# Antibody substitutions at a helical face of a YlbF family regulator

This site on a Bacillota YlbF family regulator mixes small hydrophobic side chains with arginines, glutamines and acidic residues across helices and adjoining loops. A binder must cover the nonpolar patches without leaving the surrounding polar groups stranded. The binder here was an antibody Fv.

Target: MASVDREAIQTLIKEMDHLLSLRQGFVSEYRAWRANAVERVAAATDEETAKEFERQGPRDTPINRQHRVHNYRQTLVAQIRFLNQILEENP

Starting design: VH: EVQLVESGPALVKPTQTLTLTCSFSGFSLSTFDVGVSWIRQPPGKALEWLALIEDGDDSDYITYSSSLKTRLTISKDTSKSQVVLTMTNMDPVDTATYYCARLGRLDAWYYFSFDLWGRGTLVTVSS VL: QPVLTQPPSASGTPGQRVTISCSGSSSNFGFLDISWYQQVPGTAPKLLIYGNNKRPSGVPDRFSGSKSATSASLAISGLQSEDEADYYCAALDYINEWITVFGGGTKLTVL

Here is the predicted structure of the unmutated complex.
Amino acid sequence: MASVDREAIQTLIKEMDHLLSLRQGFVSEYRAWRANAVERVAAATDEETAKEFERQGPRDTPINRQHRVHNYRQTLVAQIRFLNQILEENP
Amino acid sequence: EVQLVESGPALVKPTQTLTLTCSFSGFSLSTFDVGVSWIRQPPGKALEWLALIEDGDDSDYITYSSSLKTRLTISKDTSKSQVVLTMTNMDPVDTATYYCARLGRLDAWYYFSFDLWGRGTLVTVSS
Amino acid sequence: QPVLTQPPSASGTPGQRVTISCSGSSSNFGFLDISWYQQVPGTAPKLLIYGNNKRPSGVPDRFSGSKSATSASLAISGLQSEDEADYYCAALDYINEWITVFGGGTKLTVL
Repeated sequence: MASVDREAIQTLIKEMDHLLSLRQGFVSEYRAWRANAVERVAAATDEETAKEFERQGPRDTPINRQHRVHNYRQTLVAQIRFLNQILEENP
Repeated sequence: EVQLVESGPALVKPTQTLTLTCSFSGFSLSTFDVGVSWIRQPPGKALEWLALIEDGDDSDYITYSSSLKTRLTISKDTSKSQVVLTMTNMDPVDTATYYCARLGRLDAWYYFSFDLWGRGTLVTVSS
Repeated sequence: QPVLTQPPSASGTPGQRVTISCSGSSSNFGFLDISWYQQVPGTAPKLLIYGNNKRPSGVPDRFSGSKSATSASLAISGLQSEDEADYYCAALDYINEWITVFGGGTKLTVL
């Protein structure tokens, strides 16, 4: 098993929790954050894990702005669960 | 301290519109990690979920039961700490106890469930 | 919208272990978050299990939940007379829509 950079994963989770706490600017902050998130997961784990991370969340195409924001938040929720599972499996 | 209380008419005639108010205290509906649902239970029967409202970016995110969608409207007034459900064209089969319940974030993994329920209000639909 | 099927009744004697099943009709059951609620007659439901197998604060550890790809179970060990109640499973579908579906409920009798 390849080693997991637990500190890097914990940092990602803290950033995602912060994004979900935003009352303003969520969409711009989320898009900026996600630009290299998959790459950071790959560096902390491996390419296969990063692909699975990227696949987390809703599959539907949003029909309006409200639906898009909801889907971004749901993606973050699913990704937080995924990264927490990695931490539990790699003490 | 943290609670929800349902209010509305106890008796409604068929075809009338029902309006129910959920007054809550001890929490806010201005963050992602909490929403409010309406759930009903006909006497002696199962729980039936009706609607959810949660905070959105520029407007609230709302979902409805697919079978009742055309009859339901849910809204919130954060200045009054209230959620309101309107249900049109009431029928005797809609007789039920109506609950409001908080859909809350239970842990750091962002699992959600109905962790707080009102005591319910019985609405009887009778001619 | 998924359908959740529960047996209409279950029974046990004090001190025994009872399980209550909840099976889904949807191909996406494995992705649903399952919760369990206890309802004592004449009262509002109370959250018993969330996230398939997690207990909120204040729920005794003799209550436990589990989930497979097609079904979920609530187990009650050390059965007590106050456990006599109606039990509902519920599914939250956070993948497709943010909707909730309740099972039909199970009336548990303590003999």

Numbering is sequential along each chain, not by an antibody scheme. All structures and interface effects were predicted by computation, not measured.

## 1. Heavy-chain W109H and Y111D

These CDR-H3 substitutions were computed to be strongly unfavorable against the starting design. W109 had covered target N84, Q85 and E88, and Y111 had lain against target R81. No reliable pose emerged, suggesting that smaller polar groups could not replace both broad rings.

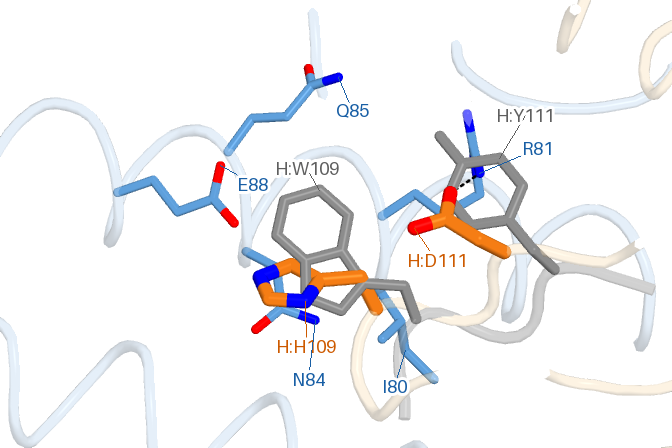
Heavy-chain W109H and Y111D near target R81, N84 and E88, with old side chains gray, new ones orange and target residues blue. Only one of the repeated predictions is pictured each time, with dashes for its possible hydrogen bonds; the text follows the consensus of the predictions, so the two can differ.

## 2. Heavy-chain F32I and Y61K

The modelled interface deteriorated sharply with this pair. F32 in CDR-H1 had packed against target L20, R73 and V77, and Y61 in CDR-H2 against target Q66 and H70. Both flat rings were lost, and the variant could not be placed with confidence.

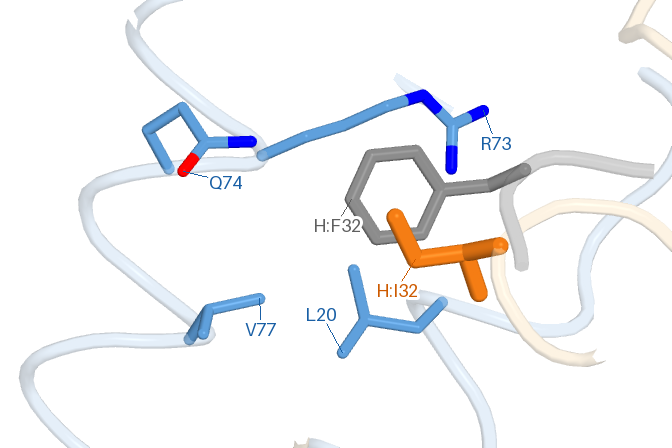
Heavy-chain F32I with target L20, R73 and V77.

## 3. Heavy-chain F32I and D57T

Predicted affinity fell steeply when F32I accompanied D57T. In CDR-H2, D57 had touched target V69. The pose was again uncertain, and the recurrence of F32I hinted that hydrophobicity without the ring's shape was insufficient.

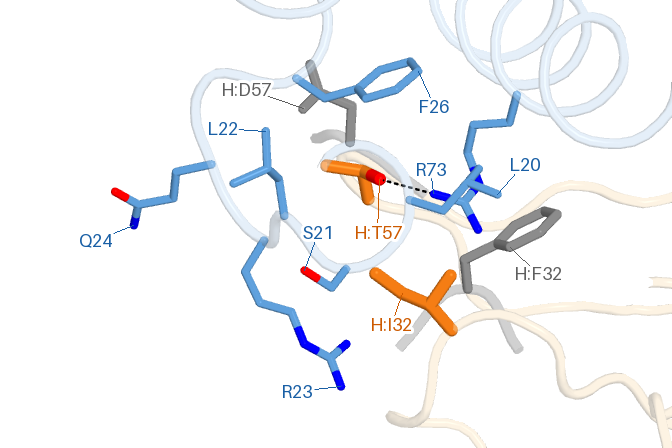
Heavy-chain D57T and F32I near target L20, F26 and R73.

## 4. Heavy-chain F32V and Y61G

This combination was expected to hurt considerably. Valine offered less surface to target L20 and V77, while glycine removed the side chain facing target H70 and added flexibility. Without a dependable pose, neither effect could be confirmed.

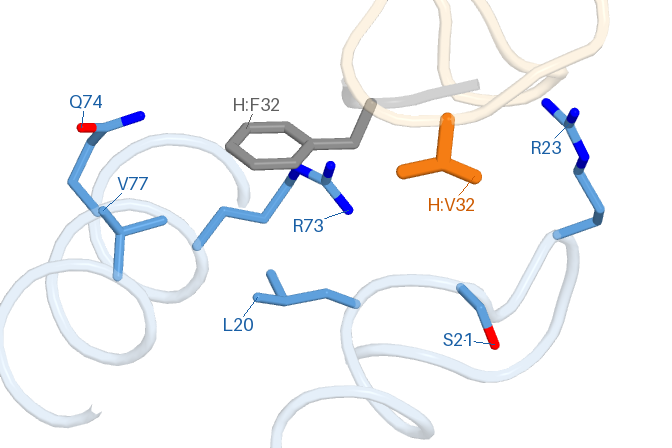
Heavy-chain F32V with target L20, R73 and V77.

## 5. Heavy-chain Y61S and W109R, light-chain D33Y

Together, these made the modelled interaction much weaker, with no settled pose. Two aromatic contacts were given up, and light-chain D33 in CDR-L1 could no longer form its salt bridge with target R81. The new arginine may also have repelled that residue.

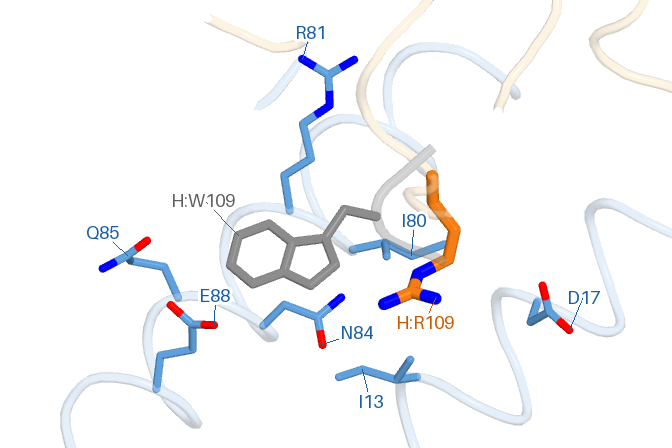
Heavy-chain W109R, laid onto the earlier pose, near target R81, N84 and E88.

## 6. Heavy-chain D60S, light-chain I95Y

A large fall in predicted affinity followed these substitutions. Heavy-chain D60 in CDR-H2 had only grazed target Q66, and light-chain I95 in CDR-L3 the target's G57–R59 loop. Such marginal contacts did not explain why the pose became unreliable.

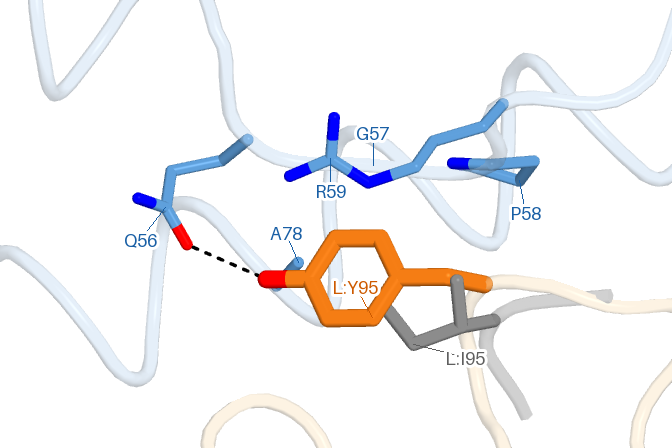
Light-chain I95Y beside target G57, P58 and R59.

## 7. Heavy-chain D57V, Y61Q and Y110R

The three substitutions were computed to be highly unfavorable, leaving the placement unresolved. Y110 in CDR-H3 had hydrogen-bonded to target D17 and packed against target L20, V77 and I80. Arginine plausibly suited that hydrophobic patch poorly, although the contacts at target V69 and H70 were also at stake.

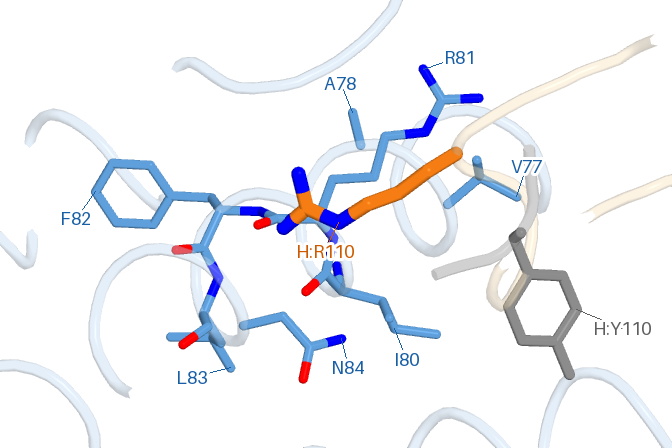
Heavy-chain Y110R, laid onto the earlier pose, near target V77, I80 and R81.

## 8. Heavy-chain S30D and S113G

With this pair the modelled interface improved greatly, and it became the working design. In CDR-H1, the hydrogen bond from S30 to target R23 gave way to a salt bridge and packing. Position 113 in CDR-H3 made no steady contact either way. Heavy-chain D55 gained a salt bridge with target R73 and light-chain Y94 reached target V77, while heavy-chain D57 left target V69. Charge pairing was a likely contributor, though glycine may have altered the loop.

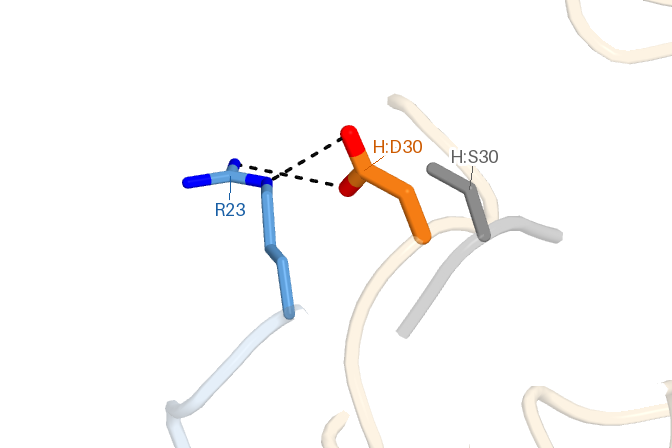
Heavy-chain S30D with target R23.

## 9. Heavy-chain D57Y and Y110F

Relative to the new working design, these were expected to hurt badly. Phenylalanine lacked the hydroxyl that could bond to target D17, and tyrosine added bulk where D57 had skimmed the target's R23–V27 stretch. No credible pose was available to separate the two effects.

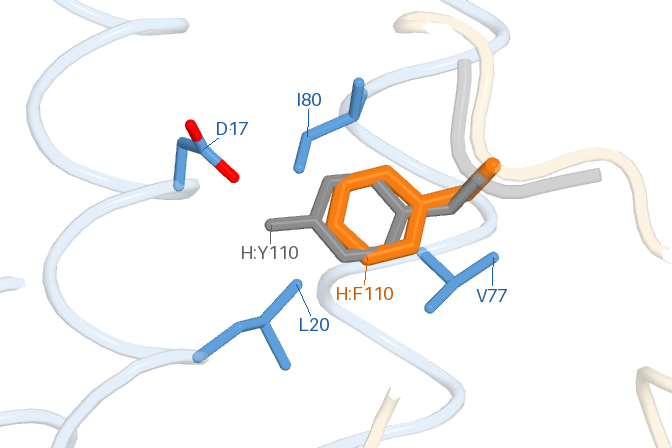
Heavy-chain Y110F with target D17, L20, V77 and I80.

## 10. Heavy-chain D30R and S59L

The modelled interaction got weaker with these substitutions. Position 30 still packed against target R23, but like charges replaced the salt bridge, presumably at a cost. Leucine at 59 in CDR-H2 lost serine's hydrogen bond to target Q66, and the bridge between heavy-chain D55 and target R73 disappeared.

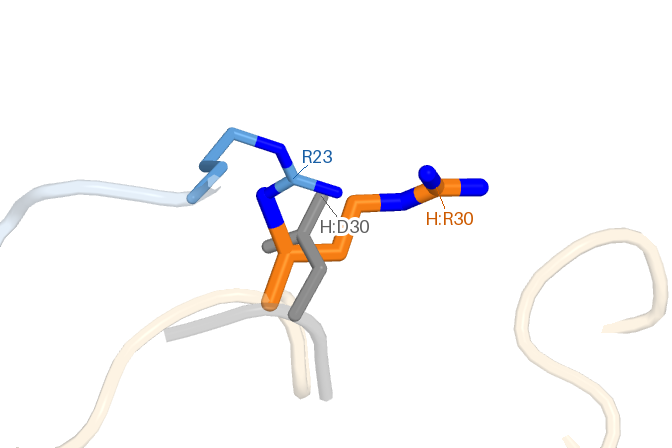
Heavy-chain D30R with target R23.

## 11. Heavy-chain T31S, light-chain F31G and W98R

Predicted affinity rose, and all three substitutions entered the working design. Heavy-chain S31 in CDR-H1 gave up threonine's packing on target R23. Light-chain R98 in CDR-L3 kept tryptophan's contact with target H70 but not Q74, and light-chain position 31 remained without steady contact.

The gain may have come indirectly from CDR-H2, where heavy-chain D57 engaged target F26 and R65 and heavy-chain Y61 packed against target Q66. However, heavy-chain D55 and S59 lost their links to target R73 and Q66.

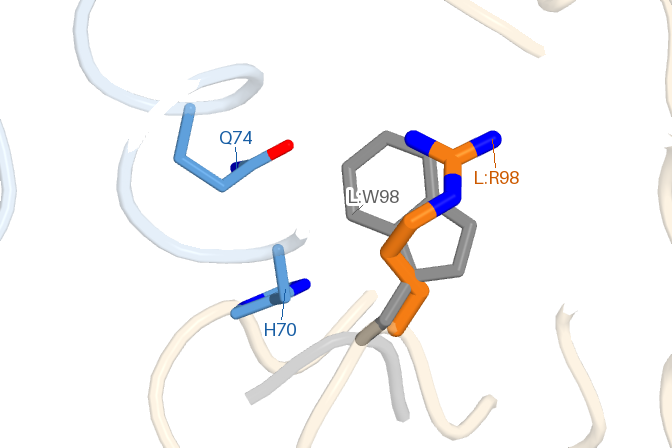
Light-chain W98R with target H70 and Q74.

## 12. Heavy-chain E54Q, light-chain E97N

This pair was computed to be favorable and was carried forward. Heavy-chain E54 in CDR-H2 by now had no steady contact, light-chain E97 in CDR-L3 only brushed target H70, and neither amide engaged the target consistently.

Removing two unpaired charges may have let the loops settle. Heavy-chain S59 regained its hydrogen bond to target Q66, light-chain Y94 formed a backbone hydrogen bond to target Q74, and light-chain I95 packed against target V77. Two heavy-chain contacts lapsed, the backbone bond from D57 to target R65 and the packing of Y61 on target Q66.

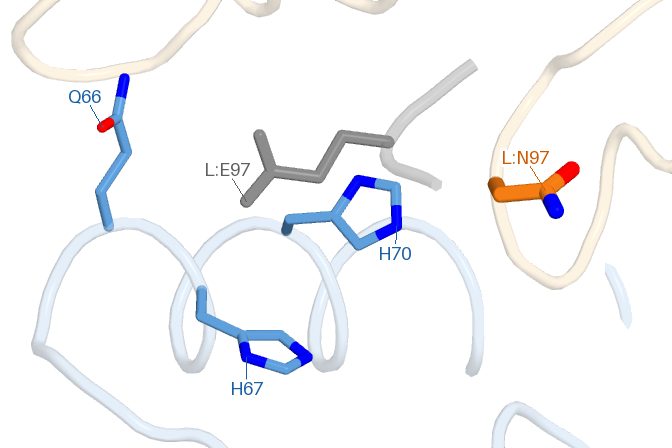
Light-chain E97N near target Q66, H67 and H70.

## 13. Heavy-chain W109H and Y111Q

These substitutions caused the modelled interface to deteriorate markedly. Histidine kept contact with target N84 and hydrogen-bonded to E88, but lost the packing on Q85 and the backbone bond to R81. Glutamine scarcely reached target R81. Links from heavy-chain D55 to target R23 and light-chain R98 to target Q74 also vanished. The new hydrogen bond apparently could not repay these losses.

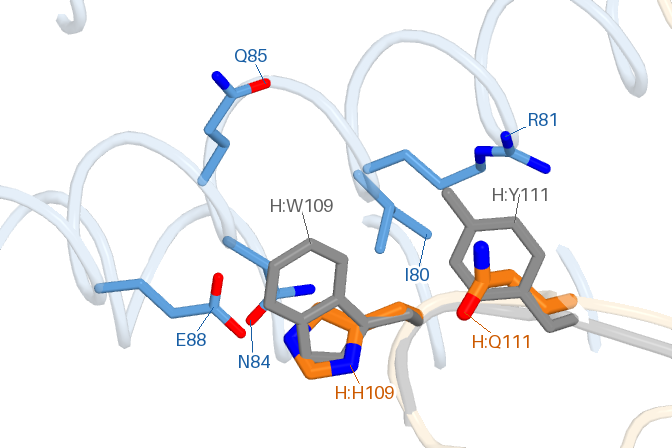
Heavy-chain W109H and Y111Q near target R81, N84, Q85 and E88.

## 14. Heavy-chain W109G, light-chain Y94N

Predicted affinity dropped far below that of the working design. Glycine removed the ring covering target N84, Q85 and E88, and asparagine replaced the CDR-L3 ring against target Q74 and V77. The pose became uncertain, consistent with too much lost packing.

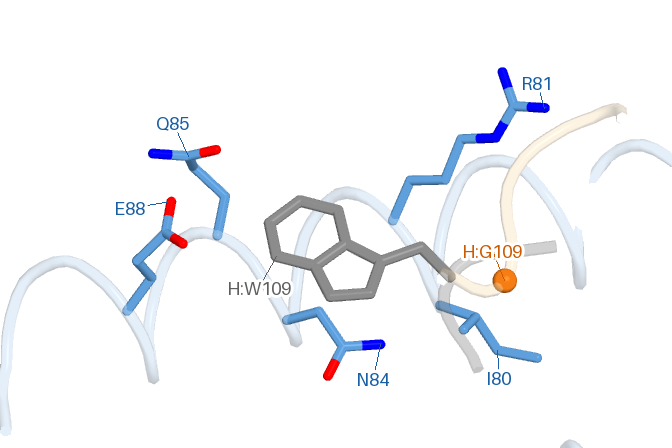
Heavy-chain W109G, laid onto the earlier pose, near target N84, Q85 and E88.

## 15. Heavy-chain Y61S, light-chain Y94H

The modelled interaction was far weaker with these two replacements. Serine was probably too short to cover target H70, and histidine offered target Q74 and V77 a smaller, more polar ring. No trustworthy placement was found.

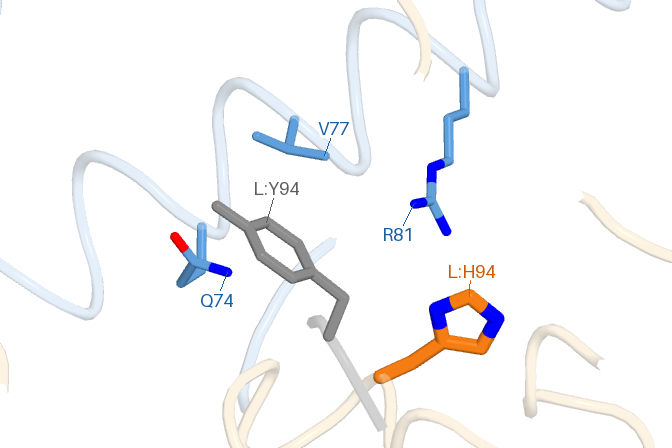
Light-chain Y94H, laid onto the earlier pose, near target Q74, V77 and R81.

## 16. Heavy-chain D60L, light-chain I95R

This design was computed to be very unfavorable and lacked a well-defined pose. Heavy-chain D60 had little contact, but light-chain I95 now nestled among target G57, P58, V77 and A78. A long, charged side chain may have fitted that compact, nonpolar spot poorly.

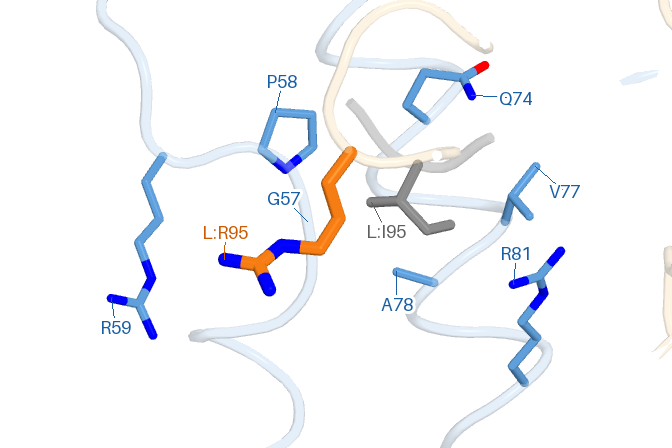
Light-chain I95R, laid onto the earlier pose, near target P58, R59, V77 and A78.

## 17. Heavy-chain D30N and D57Y, light-chain I95V

Predicted affinity was essentially unchanged, and the working design was retained. Heavy-chain N30 kept only a backbone bond to target R23, and light-chain V95 lost most of isoleucine's packing. Heavy-chain Y57 gave up a salt bridge with target R65, but spread across target R23, Q24, F26, V69 and R73 and hydrogen-bonded to the G25 and F26 backbone. Heavy-chain D55 also bridged to target R73.

Gains and losses appeared to cancel. This tolerance of D57Y tentatively implicated Y110F in design 9, although the backgrounds differed.

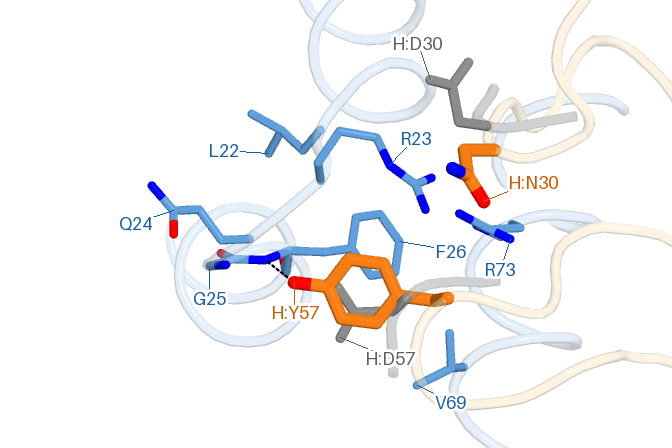
Heavy-chain D57Y and D30N near target R23, F26, V69 and R73.

## What the predictions favor at this site

Design 12 was the best overall, with a confidently modelled interface and much higher predicted affinity than the start. It carried heavy-chain S30D, T31S, E54Q and S113G, and light-chain F31G, E97N and W98R.

Final design: VH: EVQLVESGPALVKPTQTLTLTCSFSGFSLDSFDVGVSWIRQPPGKALEWLALIQDGDDSDYITYSSSLKTRLTISKDTSKSQVVLTMTNMDPVDTATYYCARLGRLDAWYYFGFDLWGRGTLVTVSS VL: QPVLTQPPSASGTPGQRVTISCSGSSSNFGGLDISWYQQVPGTAPKLLIYGNNKRPSGVPDRFSGSKSATSASLAISGLQSEDEADYYCAALDYINNRITVFGGGTKLTVL

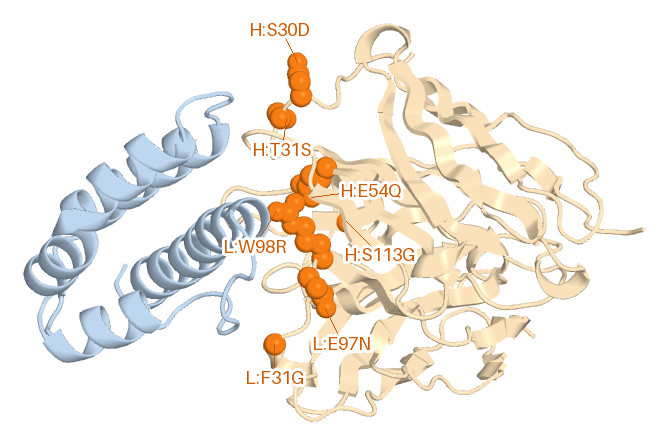
The final complex, with the target pale blue, the binder pale orange and substituted side chains as orange spheres.

No substitution was tested alone, so preferences at individual positions remain inferences. The predictions favor an aromatic core, with heavy-chain F32 and Y110 over target L20 and V77, and the Y110 hydroxyl available to target D17. They also favor large rings at heavy-chain 61 against target H70, heavy-chain 109 and 111 along the target's R81–E88 helix, and light-chain 94 against target Q74 and V77.

Around this core, the models favor acids facing the target's arginines: heavy-chain D30 and D55 at R23, heavy-chain D57 and D58 at R65, and light-chain D33 at R81. Position 57 also tolerated tyrosine in one combination. Hydrogen-bonding side chains suit heavy-chain 59 and light-chain 98, a compact hydrophobic one suits light-chain 95, and neutral amides suit heavy-chain 54 and light-chain 97.

The predictions argue against shrinking the core rings, putting charge into the hydrophobic patches, or facing target R23 with another positive side chain.